# Designing a minibinder for ribosomal protein bL25

The target is large ribosomal subunit protein bL25 from Pseudomonadota.

Target sequence: MDIVIKAAKRVEQGSSASRRLRRAGQVPAILFGADQDAVSVTLDHNQMYHLLHKEAFHASILSIDVDGTVERAVLRDAQWHPYKQLVLHMDFMRIKTGVAITMKVPLHFTNEDAAPGLKLQNGIASHILTDVEVSTLPRNLPEFIEVDLTGMNLGDSITIAQLKLPEGVEVIDHGHPDQVVVTILSPQVKEADTEEAEGGEAEVGGGDAAEE

Starting binder: SEYMKYLIKVTKYIGKELEETEGEEDEEDTEEFKEYKRRYRRLYRKYKRLGKNSEKLKKLIKKAYILLYFADPDDEIIVIMAEEILNELEELLQ

Structure prediction before any mutation:
């Protein structure tokens, strides 16, 4: 997906200038990386507000047009106002062709209707991870990674080591390749002391995380 | 780590911005916000001098900068959050 963002170089710094930009409907941002000096830019706030709510914006390589010069970058961070619908500042990192980048890529769980554990065995899919960190060359960066649930039964799980990754993409597991990504759990109910309270108490499908 | 490399670059950029805007006043600042900015600048200088390479510390340096330089000074929640972050920075830099 080719997301193009128009930006302008920012000529004034300091809190007065930043607040004027915000009142004018602009978001200050910094563009850094690729062994180049950081550049302060401004962006349209409403455009950024809506893009920040799109999954693809966080996982895609962007084309940022700075006063007619296009640079390729990824969103590294966005700083929100704590309770207003206002983006205070954004950070973009330039990329270099041929240099690997690290990105969090969302997981898409597919083919639930072909999972006996979900369809026939009254199981519930517990999505333990919603994204994974990957290392890849920029041209190989996927928008998402599919996790195929076909054929999964009650009690089955998929770990990070079992993810099917596009060519040229490596997952970063931080030393935990056995980390579960998704599991199919029985919605079992502990019958013994079932008052309400918890009796109450329970969660169905326990583990320790108050799961159901 | 790539995230730590990012934080190093952003906090270094913040330091450069603070030097370039030294002595500038924002007429919209309340007296409280002016004091918090002075306090932040002292803490940033101490941060640089001590050379601590803490991810948590760098995150707080960045968050305080964003609140103090990009948010409204008369916003009570922003003022409270800024003070809390400055207090935490002070403890970490002792």
């Amino acid at each position: 997906m080719d997301i193009v963002i128009k930006a302008a170089k920012r000529v004034e710094q300091g809190s007065s200038a930043s607040r004027r930009l915000r009142r004018a409907g602009q978001v200050p941002a910094i563009l850094f990386g690729a062994d180049q000096d950081a550049v302060s830019v401004t962006l349209d706030h409403n455009q950024m507000y809506h893009l920040l709510h799109k999954e693809a914006f966080h996982a895609s390589i962007l084309s940022i047009d700075v006063d007619g010069t296009v640079e390729r970058a990824v969103l590294r961070d966005a700083q929100w106002h704590p309770y207003k619908q206002l983006v205070l500042h954004m950070d973009f990192m330039r990329i270099k062709t041929g240099v690997a980048i690290t990105m969090k890529v969302p997981l898409h769980f597919t083919n639930e209707d072909a999972a006996p554990g979900l369809k026939l065995q009254n199981g519930i899919a517990s999505h333990i991870l919603t994204d994974v960190e990957v290392s890849t060359l920029p041209r190989n960066l996927p928008e998402f990674i599919e996790v195929d649930l076909t054929g999964m039964n009650l009690g089955d799980s998929i770990t990070i080591a079992q993810l099917k990754l596009p060519e040229g993409v490596e997952v970063i597991d931080h030393g935990h390749p056995d980390q579960v990504v998704v599991t199919i759990l029985s919605p079992q109910v502990k019958e013994a002391d079932t008052e309400e309270a918890e009796g109450g108490e329970a969660e169905v499908g326990g583990g320790d995380a108050a799961e159901e | 780590s790539e995230y730590m490399k990012y934080l190093i670059k952003v906090t270094k950029y913040i330091g450069k911005e603070l030097e370039e805007t030294e002595g500038e006043e924002d007429e919209e600042d309340t007296e409280e916000f002016k004091e918090y900015k002075r306090r932040y600048r002292r803490l940033y200088r101490k941060y640089k001098r001590l050379g601590k390479n803490s991810e948590k510390l760098k995150k707080l340096i960045k968050k305080a900068y964003i609140l103090l330089y990009f948010a409204d000074p008369d916003d009570e929640i922003i003022v409270i959050m800024a003070e809390e972050i400055l207090n935490e920075l002070e403890e970490l830099l002792q």

Every structure and outcome here is a prediction, with no affinity measurements behind it.

## Helix 4 and the approach to it

What does M81Q do in the binder's helix 4? The candidate scores level with the starting design, which remains the current lead. Glutamine rests against target P82 as methionine did, so this contact seems to tolerate a polar side chain.

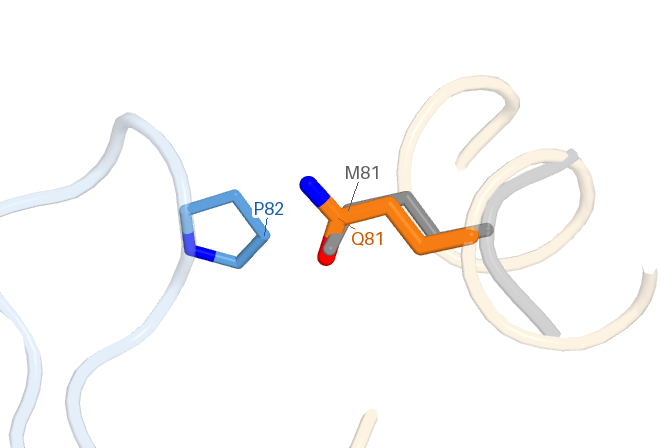
M81Q beside target P82, with the old side chain gray, the new one orange and target residues blue. Throughout, dashed lines are the polar contacts of just the one model drawn; the text goes by what most predictions agree on, which may be fewer bonds.

How do E17L, F70L and I77V fare together? The prediction hardly moves, and none is kept. L17 still meets target Q13, and V77 target Y83. In helix 3, L70 loses the ring's contact with target S18 but still reaches P28 and H89, so a smaller hydrophobic residue may suffice.

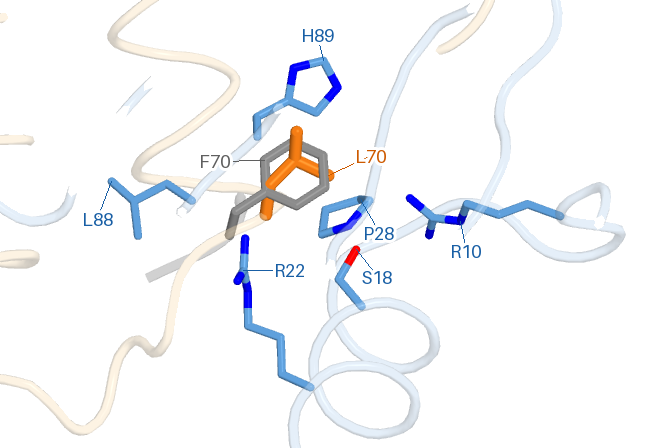
F70L with target R10, S18, R22, P28, L88 and H89.

What about D75L, in the loop before helix 4? It scores far below the current lead. Aspartate hydrogen-bonds to target H81 and Y83 and forms a salt bridge with K84. Leucine can do neither, and the candidate has no reliably placed binding pose.

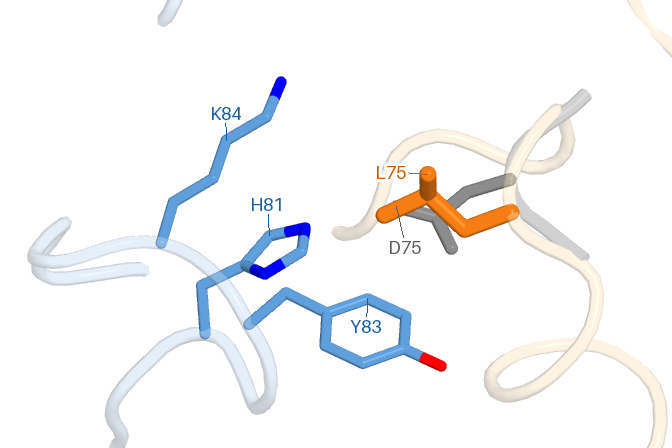
D75L with target H81, Y83 and K84.

Does P73A, in the same loop, make a difference? The predicted effect is negligible. Proline lies against target R19, which alanine only grazes, so that contact appears dispensable.

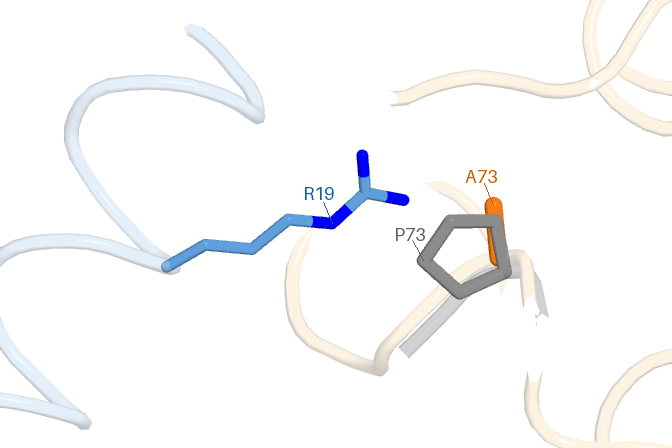
P73A beside target R19.

## The loops and their flanking helices

What happens with E17Q, F33Q and A71D? This is a much poorer predicted binder. Neither glutamine holds a target contact, and position 71 loses its backbone hydrogen bond to target R19. Aspartate also puts a charge against the target's hydrophobic L88, a plausible cost, though the substitutions' effects cannot be separated.

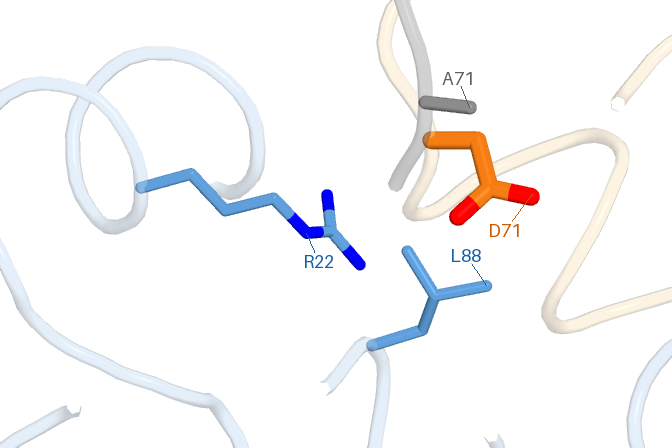
A71D with target R22 and L88.

How does the combination of E25D, E28N and I78M compare? It comes out far behind in the prediction. D25 loses a faint contact with target S16, and neutral N28 cannot keep the salt bridge to R23. M78 retains target P82 but leaves H81, while binder I66 and A71 both lose target L88. Any of these losses could contribute.

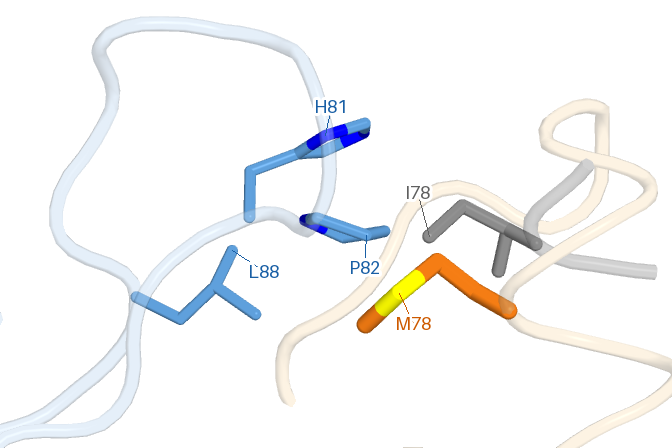
I78M with target H81, P82 and L88.

What does E17S do alone, in helix 1? It scores about even with the current lead. Serine only brushes target Q13, where glutamate made fuller contact, suggesting that little depends on this side chain.

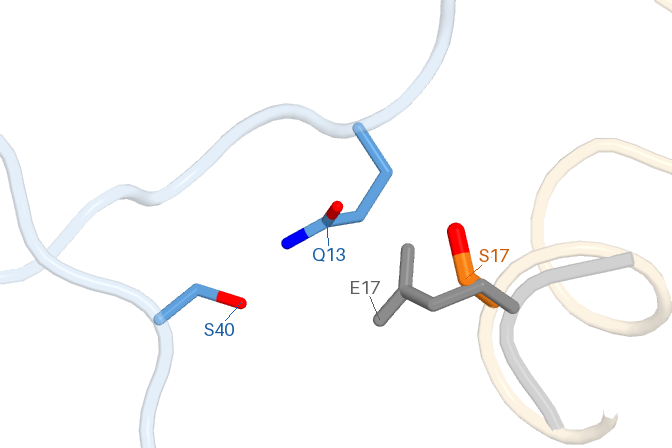
E17S with target Q13 and S40.

And E24V with D29E and K62L? The predicted effect is strongly negative, and the pose becomes uncertain. Originally, E24 skims target Q13, D29 pairs with R19, and K62 in helix 3 forms salt bridges with D77 and D91. Glutamate preserves the charge at 29, whereas leucine removes it at 62, making K62L a reasonable but unproven suspect.

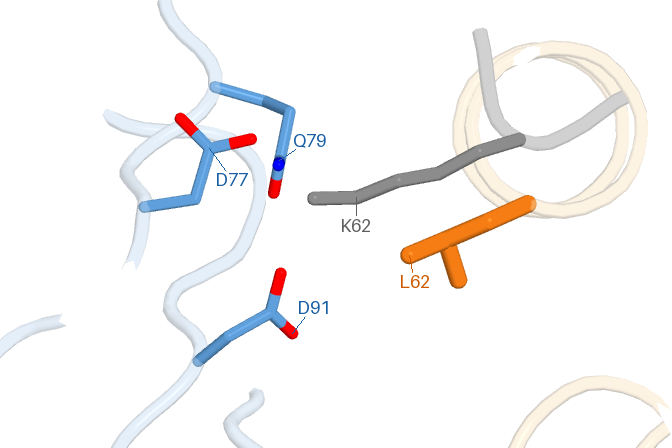
K62L with target D77, Q79 and D91.

What comes of E28Y, I77F and I78H? The candidate scores well below the current lead. Y28 trades the salt bridge with target R23 for contact with S16. F77 reaches target H81 as well as Y83, but H78 loses P82 and scarcely meets H81. The added rings apparently fail to replace the lost charge pair and isoleucine's fit.

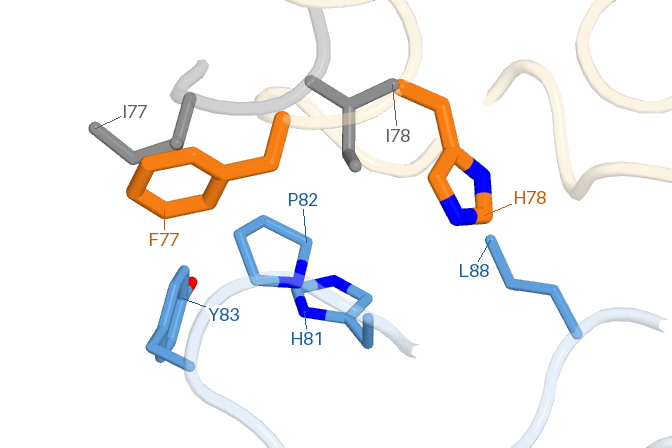
I77F and I78H with target H81, P82, Y83 and L88.

## From helix 3 into helix 4

How does D75S fare? It is a poorer predicted binder. Serine keeps a hydrogen bond to target Y83 but loses H81 and the salt bridge with K84. The drop is smaller than with leucine, suggesting that a hydroxyl does part of the carboxylate's job.

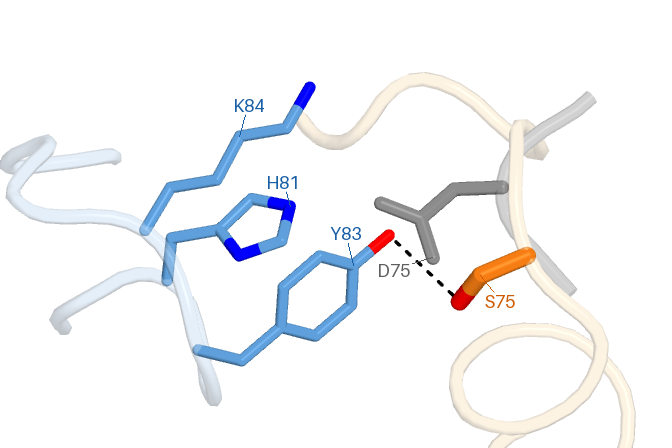
D75S with target H81, Y83 and K84.

What do E17Q, K58E and A71G do together? They leave the prediction essentially unchanged. Q17 lets go of target Q13, and position 58 has no lasting contact with either charge. G71 loses target L88 and the backbone bond to R19, so losing that bond probably does not by itself explain the earlier drop with A71D.

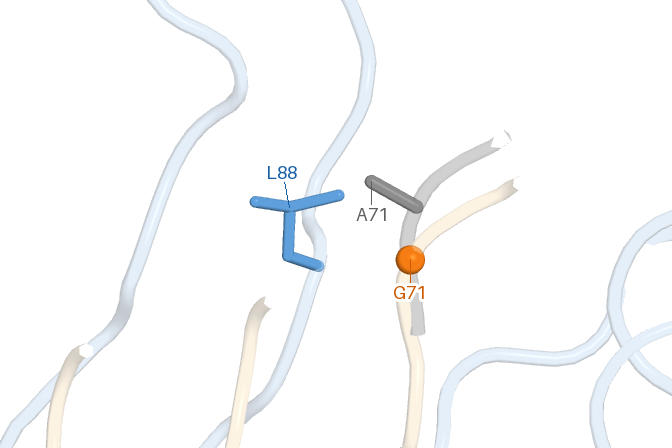
A71G beside target L88.

What about K62A alone? It is expected to hurt badly. Alanine forfeits the salt bridges to target D77 and D91 and the contact with Q79. This isolates the importance of the lysine, whose positive charge suits that acidic patch, and fits the earlier result with K62L.

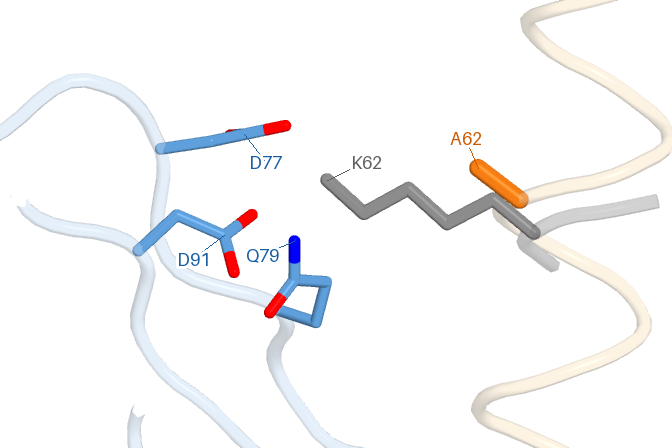
K62A with target D77, Q79 and D91.

Does I78T change the picture? It comes out behind in the prediction. Threonine still touches target H81 and P82, so the contacts alone do not explain the drop. Isoleucine's larger nonpolar surface may cover those rings better.

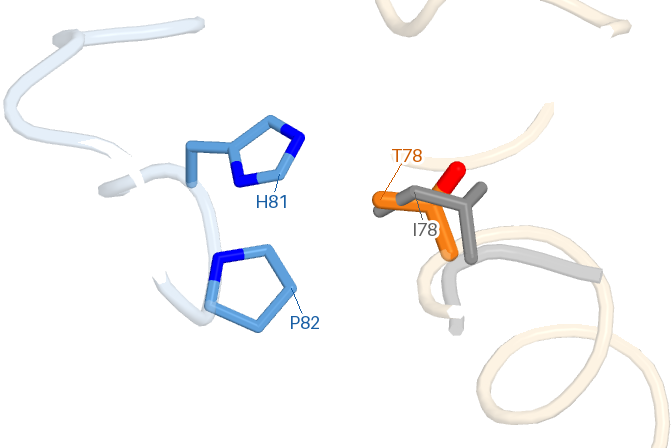
I78T with target H81 and P82.

## Helix 1 and the target's strands

How do Y6F, T21N and D75T compare with the current lead, still the starting design? They score below it. F6 stays against target F32 but lacks the hydroxyl that bonded to D91. N21 leaves target Q13, and binder Y13 loses I30, A38 and S40. Like serine, T75 bonds to target Y83 without holding H81 or K84, so the drop cannot be pinned on Y6F.

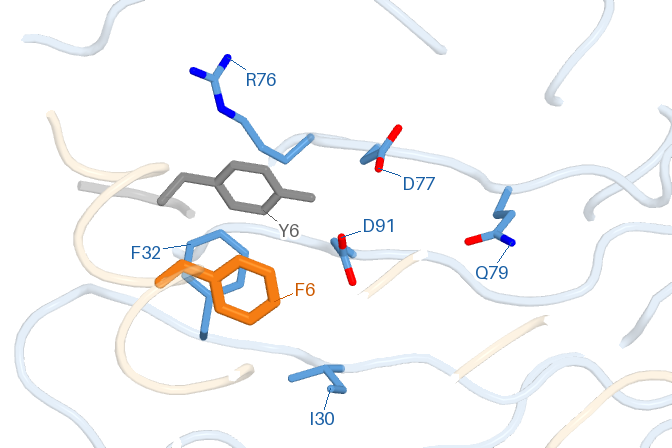
Y6F with target I30, F32, R76, D77, Q79 and D91.

What does Y6R do by itself? The predicted effect is roughly neutral. Arginine lies along target F32 and R76, but loses the hydrogen bond to D91 and brings like charges together at R76. Its long side chain may preserve enough packing, and that hydrogen bond appears optional.

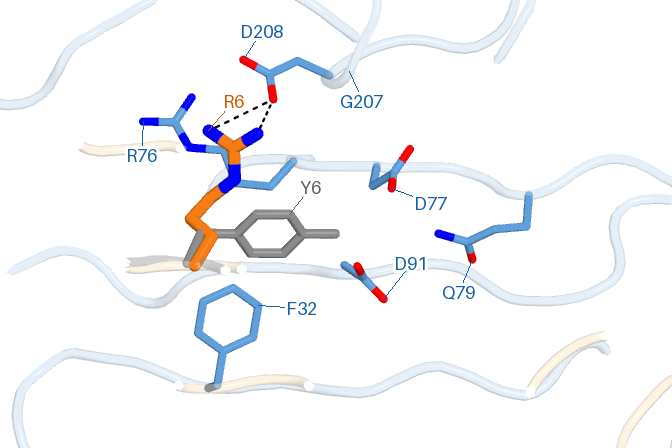
Y6R with nearby target residues, including F32, R76 and D91.

What about K9M, a turn further along helix 1? It comes out ahead in the prediction and becomes the current lead. Both side chains touch target F32, but uncharged methionine is probably a better partner for that hydrophobic ring.

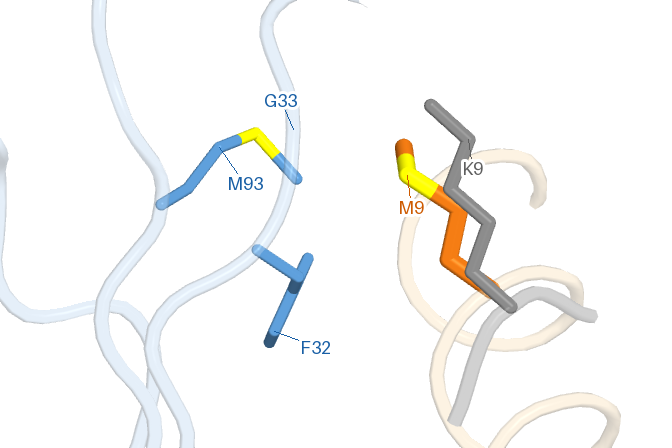
K9M with target F32, G33 and M93.

What happens when E32Q, K63R and M81Q are added to this lead? The candidate is a better predicted binder, and all are kept. Position 32 stays clear of the target, and Q81 keeps target P82. Where K63 had no stable contact, R63 hydrogen-bonds to target Q79 and the backbone of W80, although binder Y13 loses its bond to S40. M81Q was neutral earlier, so arginine's new bonds are the likeliest explanation, but K63R is never tested alone.

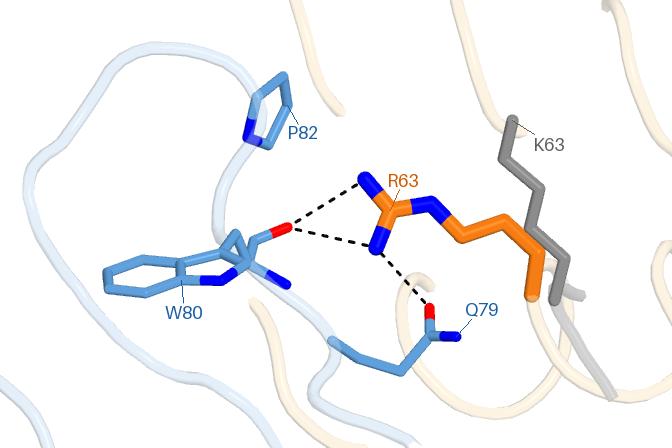
K63R with target Q79, W80 and P82.

## The whole interface

The best design carries K9M, E32Q, K63R and M81Q, and scores above the start with a confidently modelled interface.

Final binder: SEYMKYLIMVTKYIGKELEETEGEEDEEDTEQFKEYKRRYRRLYRKYKRLGKNSEKLKKLIKRAYILLYFADPDDEIIVIQAEEILNELEELLQ

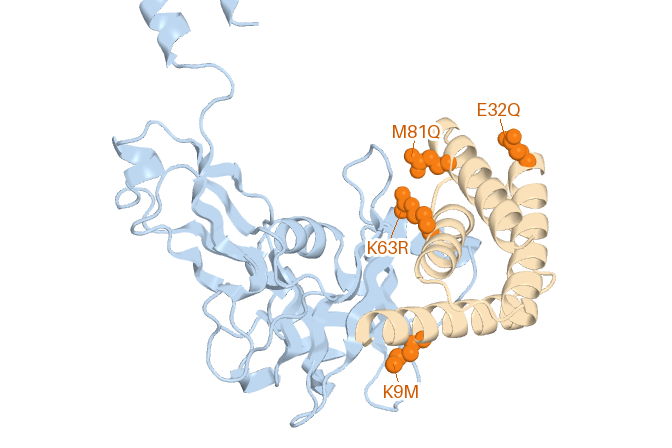
The final complex, with the target pale blue, the binder pale orange and the substituted side chains as orange spheres.

The predictions most clearly favor lysine at binder position 62, facing target D77 and D91, and aspartate at 75, bonding to target H81 and Y83. They also favor isoleucine at 78 against target H81 and P82, and methionine at 9 against F32 and M93. Arginine at 63, reaching target Q79 and W80, probably helps.

Around these, binder I66 and F70 supply hydrophobic contact near target H89, while acidic D26, E28, D29 and D72 complement target R19, R22 and R23. None of these is tested singly. Binder positions 17, 73 and 81 look tolerant, and position 6 accepts arginine.

The predictions argue against removing the charge at binder position 62 or 75, or putting threonine at 78. With less certainty, because they come only in combinations, they also disfavor aspartate at 71, methionine or histidine at 78, and loss of the acid at 28.